# Reading an ABC transporter surface through a minibinder's substitutions

Phe87 is the residue to look at first on this target: an aromatic ring in a loop, followed by Pro88, Ser89 and Leu90. The target is an ABC transporter related protein from Pyrobaculum. Beside that loop runs a helix carrying Lys93, Glu94, Leu97, Leu98 and Lys101, so greasy and charged side chains sit close together. Further along are Tyr70 on another helix, Lys68 in a loop, and a patch made of Leu11, Leu50, Tyr51 and Pro52.

The binder is a 69-residue minibinder. In the starting model, its Glu52 and Val63 met Phe87, its Val17 lay against the leucines of the helix, and its Lys20 paired with Glu94. Structures and outcomes here are all computed, not measured: each substitution was judged by how favorably a structure prediction model rated the resulting interface.

In each round, substitutions were made in the parent sequence, meaning the best design up to that point.

Target sequence: MIKAERLEVKLGPLHVVRGVTLEVGDGEVAALVGPNGAGKTSTLRAIMGLYPHGGSVLLDGRDISGLKAYERARLGIGFSPEDGGLFPSLTVKENLLLPMKSLRLPEERLEVVYGLFPMVKELLGRKAYTLSGGQRKIVSLARAILVGRRALLLDEIFEGVSPKFADDIKKAVTDYVKGEGVSLLLAESSTQYIAGFYHRIYKIERGAVLEHQ

Starting binder sequence: MVEIIEKEKYTLIKVEVEGKEFYLIKVDQDIILKNKDIVDEVAKEYGLVGLEPEKADFIFFAVARKAKR

Here is the predicted structure of the unmutated complex.
Amino acid sequence: MIKAERLEVKLGPLHVVRGVTLEVGDGEVAALVGPNGAGKTSTLRAIMGLYPHGGSVLLDGRDISGLKAYERARLGIGFSPEDGGLFPSLTVKENLLLPMKSLRLPEERLEVVYGLFPMVKELLGRKAYTLSGGQRKIVSLARAILVGRRALLLDEIFEGVSPKFADDIKKAVTDYVKGEGVSLLLAESSTQYIAGFYHRIYKIERGAVLEHQ
Amino acid sequence: MVEIIEKEKYTLIKVEVEGKEFYLIKVDQDIILKNKDIVDEVAKEYGLVGLEPEKADFIFFAVARKAKR
């Protein structure tokens, strides 16, 4: 279970997250929905510890607000950024192994993502800049899953992907989240691609959640 | 195999992947305006090359390797 309480983010003069409160239960998919610039990415980055924040973040009831991003990742919080976030001159294998080795995770964990996304095994030797947009999102998602043993933070993973890739992603993510009891927070610009996929929805505008679902 | 070096303005993670040594840099200062400058200073201080500054996932603003002598 992951919870944010009155989360606050300022980036220089900009107050980009304004007291956001949300929670995601075990095996639950929660959607954070709003237009670009509403504070979705900043909310996910703050929960991941990539941005300094006010308020609190709790993982399984533990206050982790004082932990740095790599410490939160060690607790099993995985993150897929909106642009894929892969290092373009590194191979897919290098992109996957860097976070795993940094967190001292066993290499055998790669089998989880090979089972969910067989395509990843075929891409291992490719440099990330050679990937299509859909392939990049799947590899970024696989990297997030390798780390995300307790929680996943996914930023617009359906943006610009084909209906076929979107279906493959939904099936794999559903199987993983439910099978492992992982808490999933999914940021999207609309509900168009996620109908029937989420259990709870938070609508965000101008850095604040407007409705509790 | 994994060494974490914490400084006041940045964190440096040294890790080996497939026989290659990587330096992963996380800047803890003003993210918008100064991240590149700090990353460039760290690369010079530690003799790093192949710097890829980008919106890395949970750990990194940049990745680099130590320059060969």
């Amino acid at each position: 279970m992951i919870k944010a309480e009155r989360l606050e983010v300022k980036l220089g003069p900009l107050h980009v997250v304004r007291g956001v409160t949300l929670e995601v239960g075990d095996g639950e998919v929660a959607a954070l929905v709003g237009p670009n610039g509403a504070g979705k990415t900043s909310t996910l980055r703050a929960i991941m510890g990539l941005y300094p924040h006010g308020g609190s973040v709790l993982l399984d009831g533990r206050d982790i607000s004082g932990l740095k991003a790599y410490e939160r990742a060690r607790l099993g919080i995985g993150f897929s950024p909106e642009d894929g976030g892969l290092f373009p001159s590194l191979t897919v294998k290098e992109n996957l192994l860097l976070p795993m080795k940094s967190l001292r995770l066993p290499e055998e964990r790669l089998e989880v993502v090979y089972g969910l996304f067989p395509m990843v095994k075929e891409l291992l030797g490719r440099k990330a800049y050679t990937l299509s947009g859909g392939q990049r999102k799947i590899v970024s998602l696989a990297r997030a899953i390798l780390v995300g043993r307790r929680a996943l933070l996914l930023d617009e993973i359906f943006e610009g992907v084909s209906p076929k890739f979107a279906d493959d992603i939904k099936k794999a993510v559903t199987d993983y989240v439910k099978g492992e009891g992982v808490s999933l927070l999914l940021a999207e610009s609309s509900t168009q691609y996620i109908a029937g996929f989420y259990h709870r929805i938070y609508k965000i505008e101008r850095g604040a959640v407007l409705e509790h679902q | 195999m994994v060494e974490i070096i914490e400084k006041e303005k940045y964190t440096l993670i040294k890790v080996e992947v497939e026989g290659k040594e990587f330096y992963l840099i996380k800047v803890d200062q003003d993210i918008i305006l100064k991240n590149k400058d700090i990353v460039d200073e760290v690369a010079k201080e530690y003799g790093l090359v192949g710097l890829e500054p980008e919106k890395a996932d949970f750990i990194f603003f940049a990745v680099a390797r130590k320059a060969k002598r």

## 1. E52L and V63E

Glu52, in a binder loop, lay against the target's Phe87, Pro88 and Ser89 and hydrogen-bonded to both the backbone and the side chain of Ser89. Val63, on the fourth strand, rested on Phe87. This round put a greasy residue at the first position and an acid at the second.

Predicted affinity decreased sharply, and the parent sequence stayed as it was. The model no longer placed the binder with confidence, so there are no new contacts to interpret. A likely reason is that leucine cannot hydrogen-bond to Ser89 through its side chain, while glutamate brings charge to an aromatic surface. The two effects were not separated.

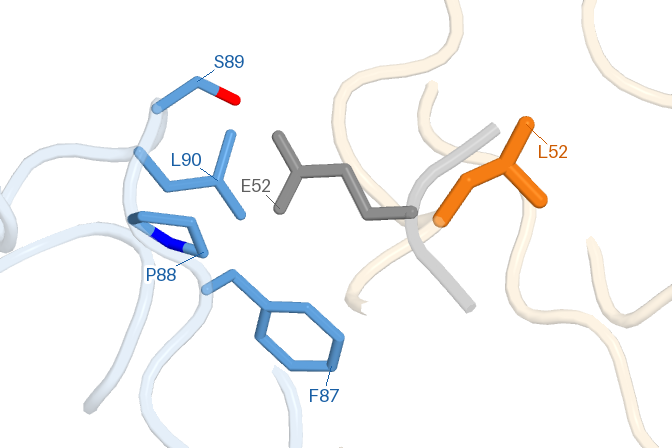
Close-up of E52L, with the old side chain in gray, the new one in orange, and the target's Phe87, Pro88, Ser89 and Leu90 in blue. The close-ups each come from a single predicted structure, whose polar contacts are dashed; only those that persist from model to model count as bonds in the text.

## 2. F60E

Phe60 sat in a binder loop and made only marginal contact with the target's Phe87 and Ser102. The substitution exchanged a large aromatic for an acid, with the target's Arg45 in the neighborhood.

Computed binding went up, and F60E was carried into the parent sequence. Glu60 formed a salt bridge with Arg45 and lay against Leu50. Elsewhere, the binder's Thr11 gained contacts with Lys68 and Tyr70, though Ile31 lost its contact with Tyr51. The gain probably reflects opposite charges meeting where the phenylalanine had found little to bury itself in.

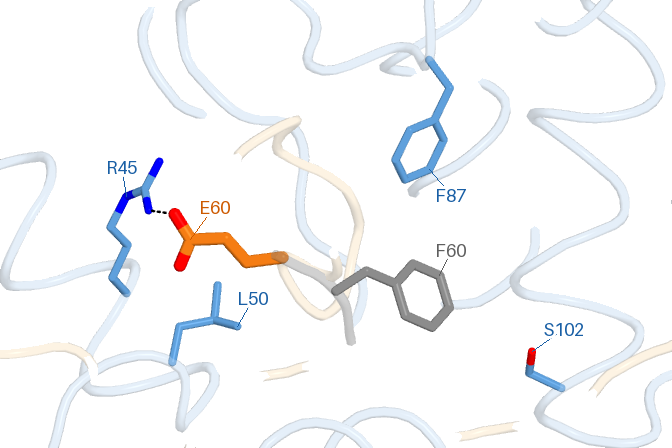
Close-up of F60E, with the target's Arg45, Leu50, Phe87 and Ser102 drawn.

## 3. V2I

Val2, near the start of the binder, touched the target's Ser102 and Arg104, and its backbone hydrogen-bonded to Arg104. Isoleucine is the same kind of side chain, slightly larger.

Predicted binding was weaker, so valine was kept. Ile2 did reach Lys101 as well as Ser102 and Arg104, but the backbone hydrogen bond to Arg104 was gone. Thr11 also lost its hydrogen bond to Lys68, and Ile13 its contact with Tyr70. The extra bulk may have cost more in positioning than it returned in contact.

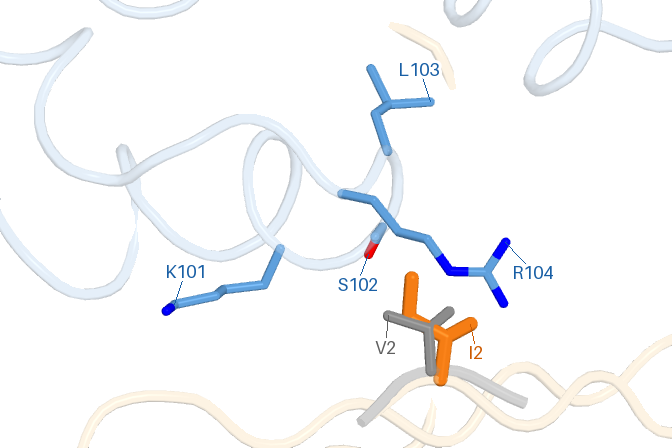
Close-up of V2I, with the target's Lys101, Ser102, Leu103 and Arg104 drawn.

## 4. D30Y and I31M

These neighbors share a binder loop. Asp30 only grazed the target's Tyr51 and Pro52, and Ile31 had no lasting contact with the target. The pair of substitutions offered an aromatic ring and a longer, flexible side chain.

With both in place, predicted affinity decreased, and neither was kept. Tyr30 settled against Pro52, while Met31 still touched nothing consistently. Meanwhile Thr11 lost its contacts with Lys68 and Tyr70, and Asp28 lost its salt bridge with Lys68. The new aromatic contact apparently did not make up for those losses, though the round cannot say which substitution caused them.

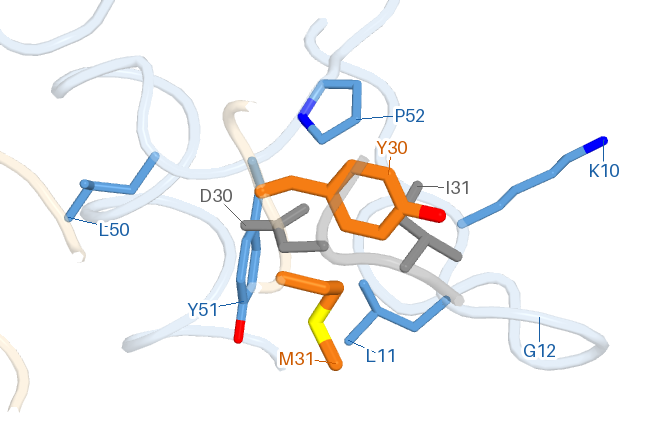
Close-up of D30Y and I31M, with the target's Lys10, Leu11, Gly12, Leu50, Tyr51 and Pro52 drawn.

## 5. F22K and A56G

Phe22, on the third strand, was packed against the target's Leu90 and Leu98. Ala56, in a loop, made slight contact with Gly85 and Arg143. One substitution introduced a positive charge, and the other removed a small side chain.

Computed binding went down a long way, and the parent sequence was unchanged. The binder could not be placed reliably, so the new contacts are unknown. Lysine's charge is a poor match for two leucines, which makes F22K the easier one to suspect, but A56G was present too.

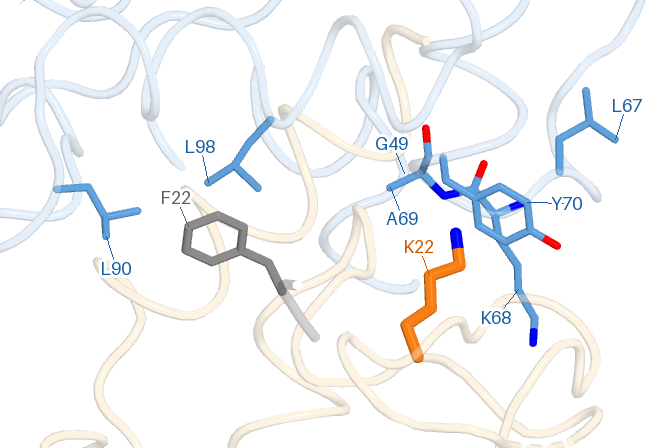
Close-up of F22K, with the variant laid onto the earlier design's pose and the target's Gly49, Leu67, Lys68, Ala69, Tyr70, Leu90 and Leu98 drawn.

## 6. V17I and K20L

Val17, on the second strand, covered Leu97 and Leu98 and also touched Glu94 and Lys101. Lys20, on the third strand, held a salt bridge with Glu94. Here the first side chain grew slightly and the second lost its charge.

Predicted binding was far weaker, and both original residues remained. Again no trustworthy arrangement emerged. Leucine cannot pair with Glu94 as lysine did, which may account for part of the drop; the share owed to V17I is unknown.

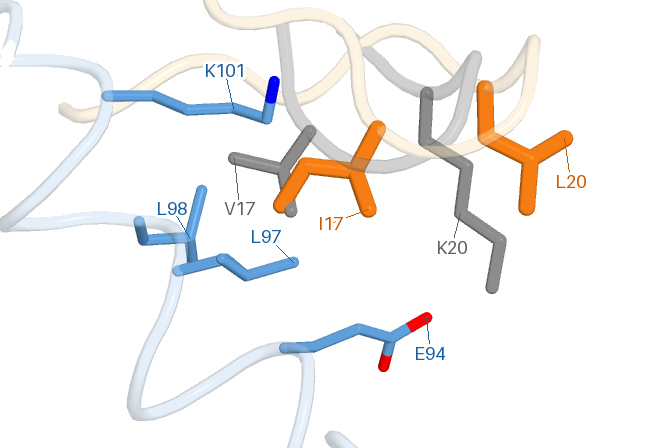
Close-up of V17I and K20L, with the target's Glu94, Leu97, Leu98 and Lys101 drawn.

## 7. L24Y and E52Q

Leu24, on the third strand, brushed Leu98 and Ser102. Glu52 still had its contacts with Phe87, Pro88 and Ser89, including both hydrogen bonds to Ser89. Glutamine has nearly the same shape as glutamate but no charge.

The result was a drop in predicted affinity, and the pair was not adopted. Tyr24 gained firmer contact with Phe87 and Leu98. Gln52 kept its hydrogen bond to the backbone of Ser89 but lost the one to that residue's side chain, along with its contact with Pro88. That thinner network may explain the result, although L24Y could have contributed.

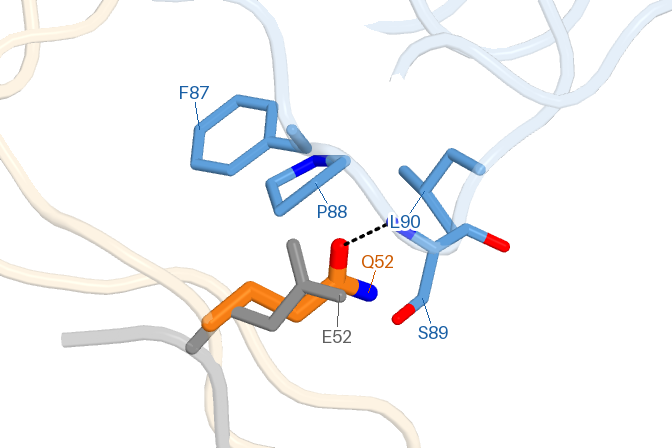
Close-up of E52Q, with the target's Phe87, Pro88, Ser89 and Leu90 drawn.

## 8. K26Q and Q29R

Lys26, at the third strand, touched Leu50 only lightly. Gln29, in the loop that follows, had no steady partner. The round removed a positive charge at one position and added one at the other.

Computed binding went up, and both substitutions joined the parent sequence. Arg29 now lay against Leu11 and Tyr51, and Leu33 of the binder also reached Leu11. Gln26 made light contacts with Gly49, Lys68, Ala69 and Tyr70. Less repulsion near Lys68 and a longer side chain at position 29 are both plausible reasons, but the two were never tested apart.

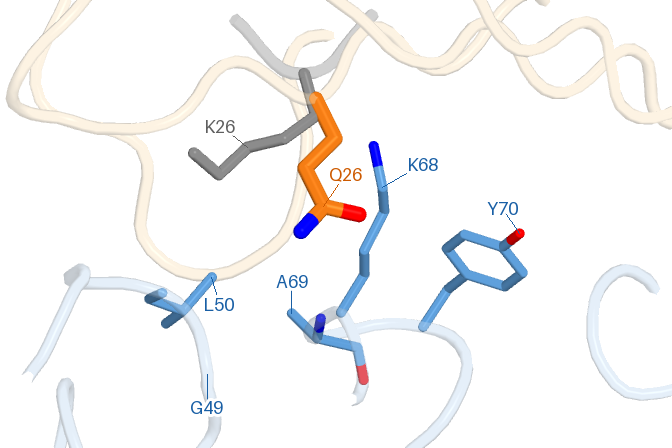
Close-up of K26Q, with the target's Gly49, Leu50, Lys68, Ala69 and Tyr70 drawn.

## 9. F61M and A62V

Phe61, in a loop, and Ala62, at the start of the fourth strand, each touched Phe87 only lightly. Methionine gave up the aromatic ring, and valine added bulk.

Predicted binding was weaker, and the parent sequence stood. Met61 kept the same faint contact, Val62 had none that lasted, and Leu33 lost its hold on Leu11. These small shifts do not clearly explain the result.

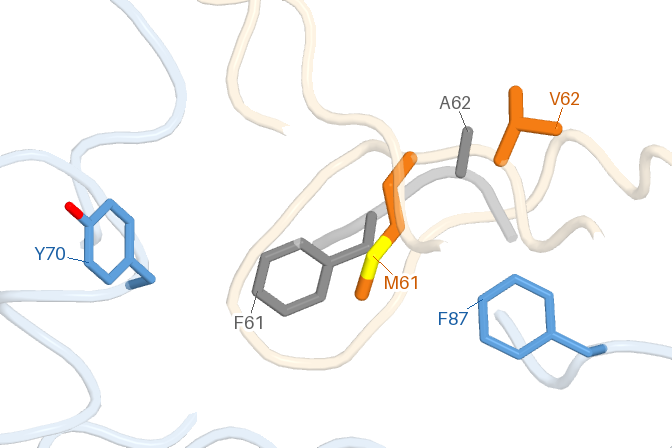
Close-up of F61M and A62V, with the target's Tyr70 and Phe87 drawn.

## 10. K55N and A62V

Lys55, in a loop, had no steady contact with the target, and Ala62 only skimmed Phe87. A62V returned here with a different partner.

Predicted affinity was essentially unchanged, and neither substitution was carried forward. Asn55 and Val62 both lacked steady contacts, which fits the flat result. It also hints that F61M was the costlier half of the previous pair.

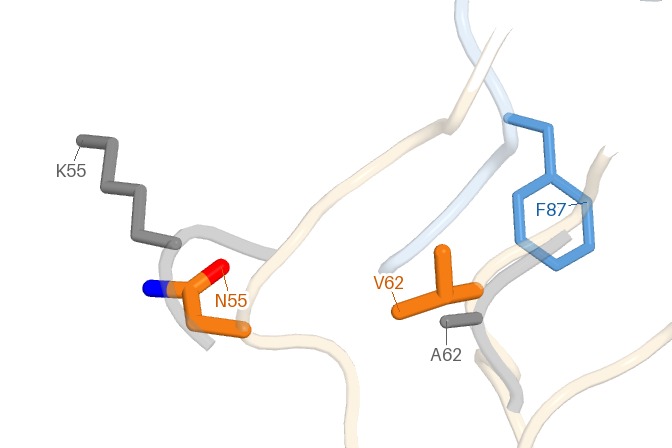
Close-up of K55N and A62V, with the target's Phe87 drawn.

## 11. V17S

Val17 came up again, this time alone. It was still packed against Glu94, Leu97, Leu98 and Lys101, and serine is both smaller and polar.

Computed binding went down steeply, so valine stayed. No dependable pose was left to examine. With no second substitution involved, the loss belongs to this one, probably because serine gives the two leucines too little greasy surface.

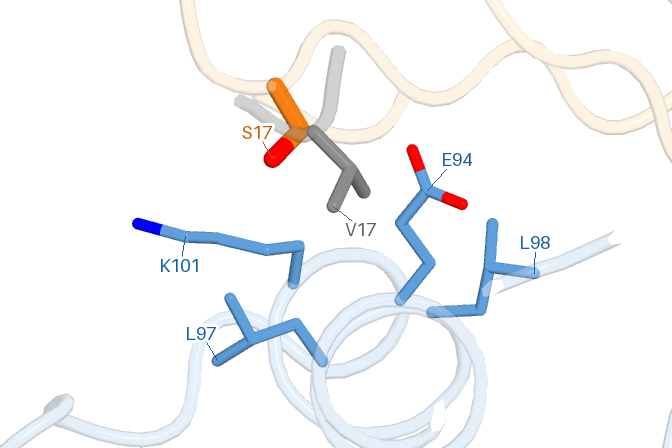
Close-up of V17S, with the variant laid onto the earlier design's pose and the target's Glu94, Leu97, Leu98 and Lys101 drawn.

## 12. V2R and E52Y

Val2 still touched Ser102 and Arg104, with its backbone hydrogen bond to Arg104. Glu52 still had its full set of contacts around Ser89. The replacements were a positively charged residue and a bulky aromatic.

Predicted affinity decreased, and both were dropped. The binder shifted on the target. Arg2 ended up beside Arg104, like charge facing like, and Tyr52 only grazed Phe87 and Pro88, with no hydrogen bond to Ser89. Either change could plausibly have hurt.

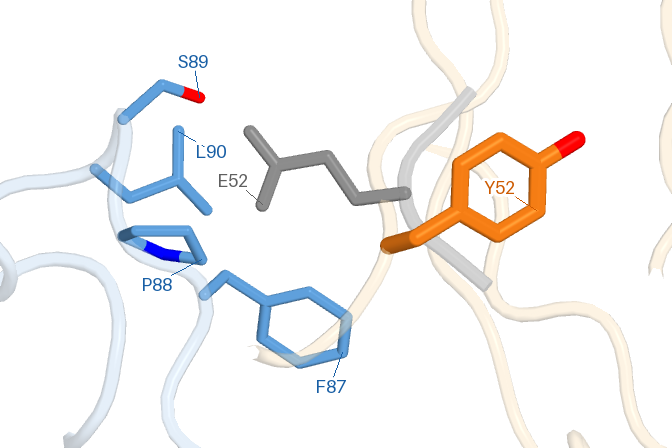
Close-up of E52Y, with the target's Phe87, Pro88, Ser89 and Leu90 drawn.

## 13. E6D and E60S

Glu6, on the first strand, formed a salt bridge with Lys68 and a hydrogen bond with Tyr70. Glu60, introduced earlier, by now only brushed Leu50. Aspartate keeps the charge on a shorter side chain, whereas serine drops it.

Predicted binding was about the same, and the parent sequence was retained. Asp6 preserved both polar contacts, and Ser60 lay against Leu50. Keeping the acid at position 6 probably helped hold things level. With Glu60 no longer paired to Arg45, there was little charge interaction left there to lose.

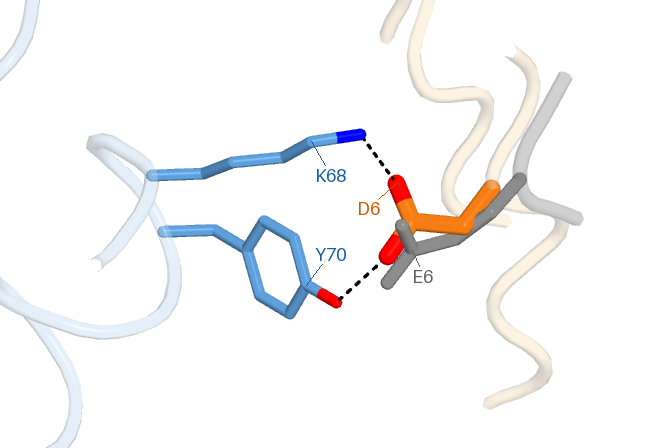
Close-up of E6D, with the target's Lys68 and Tyr70 drawn.

## 14. V15Y and E52V

Val15, on the second strand, lay against Lys101. Glu52 was changed once more, this time to a small greasy residue, while position 15 received a large aromatic.

Computed binding went down severely, and neither substitution was kept. The model offered no reliable placement. Valine's side chain cannot hydrogen-bond to Ser89, a likely part of the problem, but the effect of V15Y cannot be separated from it.

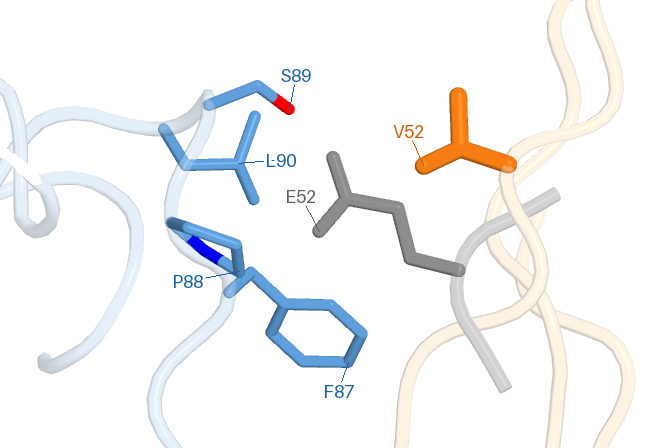
Close-up of E52V, with the target's Phe87, Pro88, Ser89 and Leu90 drawn.

## 15. I31F and K55N

Neither Ile31 nor Lys55, both in loops, had a steady contact with the target. K55N had already appeared beside A62V; I31F was new.

Predicted binding was stronger, and both substitutions entered the parent sequence. Phe31 and Asn55 still touched nothing steadily, yet the binder shifted. Gln26 gained a hydrogen bond to the backbone of Tyr70, and Arg29 gained one to the backbone of Ser65 plus contact with Pro52. Since K55N had been part of a neutral pair, I31F is the likelier contributor, but its own contacts do not show how.

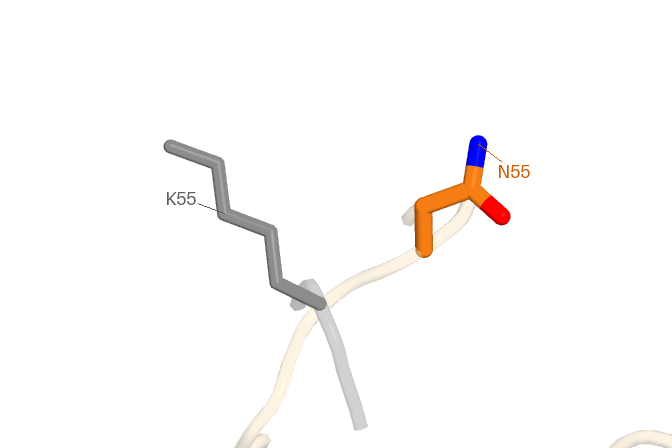
Close-up of K55N, with no target residue close enough to be drawn.

## The best design

The parent sequence after that round was the overall best, with F60E, K26Q, Q29R, I31F and K55N together. Its predicted binding was far stronger than the starting design's, and its modelled interface was confident.

Final binder sequence: MVEIIEKEKYTLIKVEVEGKEFYLIQVDRDFILKNKDIVDEVAKEYGLVGLEPENADFIEFAVARKAKR

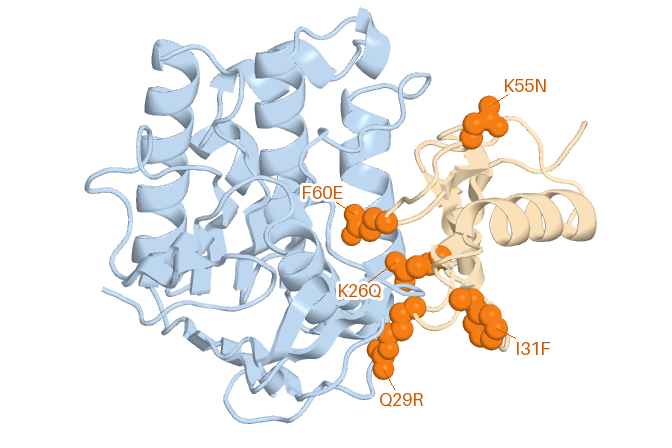
The whole final complex, with the target in pale blue, the binder in pale orange, and the side chains that differ from the start shown as orange spheres.

## What this target wants from a binder

The predictions favor a greasy center with well-placed charges around it. Against Leu97 and Leu98, valine at position 17 is the best-supported choice: serine alone was very costly, and isoleucine fared badly alongside K20L. Phe22 suits Leu90 and Leu98, and Lys20 suits Glu94, though each was tested only in a pair.

At the Phe87 loop, the predictions favor glutamate at position 52, where it hydrogen-bonds to Ser89. Leucine, glutamine, tyrosine and valine all came with weaker predicted binding, always with a second substitution present. Val63 meets Phe87 nearby, and an acid there is best avoided, with the same caution.

Near Arg104, valine at position 2 looks better than isoleucine, and a positive charge there is a doubtful choice. Around Lys68 and Tyr70, an acid at position 6 fits, whether glutamate or aspartate. Gln26 and Arg29 suit the stretch from Leu11 and Tyr51 to Tyr70, as a pair. At position 60, glutamate improved on phenylalanine, but serine later did about as well alongside E6D, so avoiding the poorly placed aromatic may matter more than the charge.

Finally, new contacts alone are a weak guide. Tyr30 and Tyr24 both gained them in rounds where predicted binding fell, while Phe31 gained none in a round where it rose. The predictions favor substitutions that leave the surrounding network intact.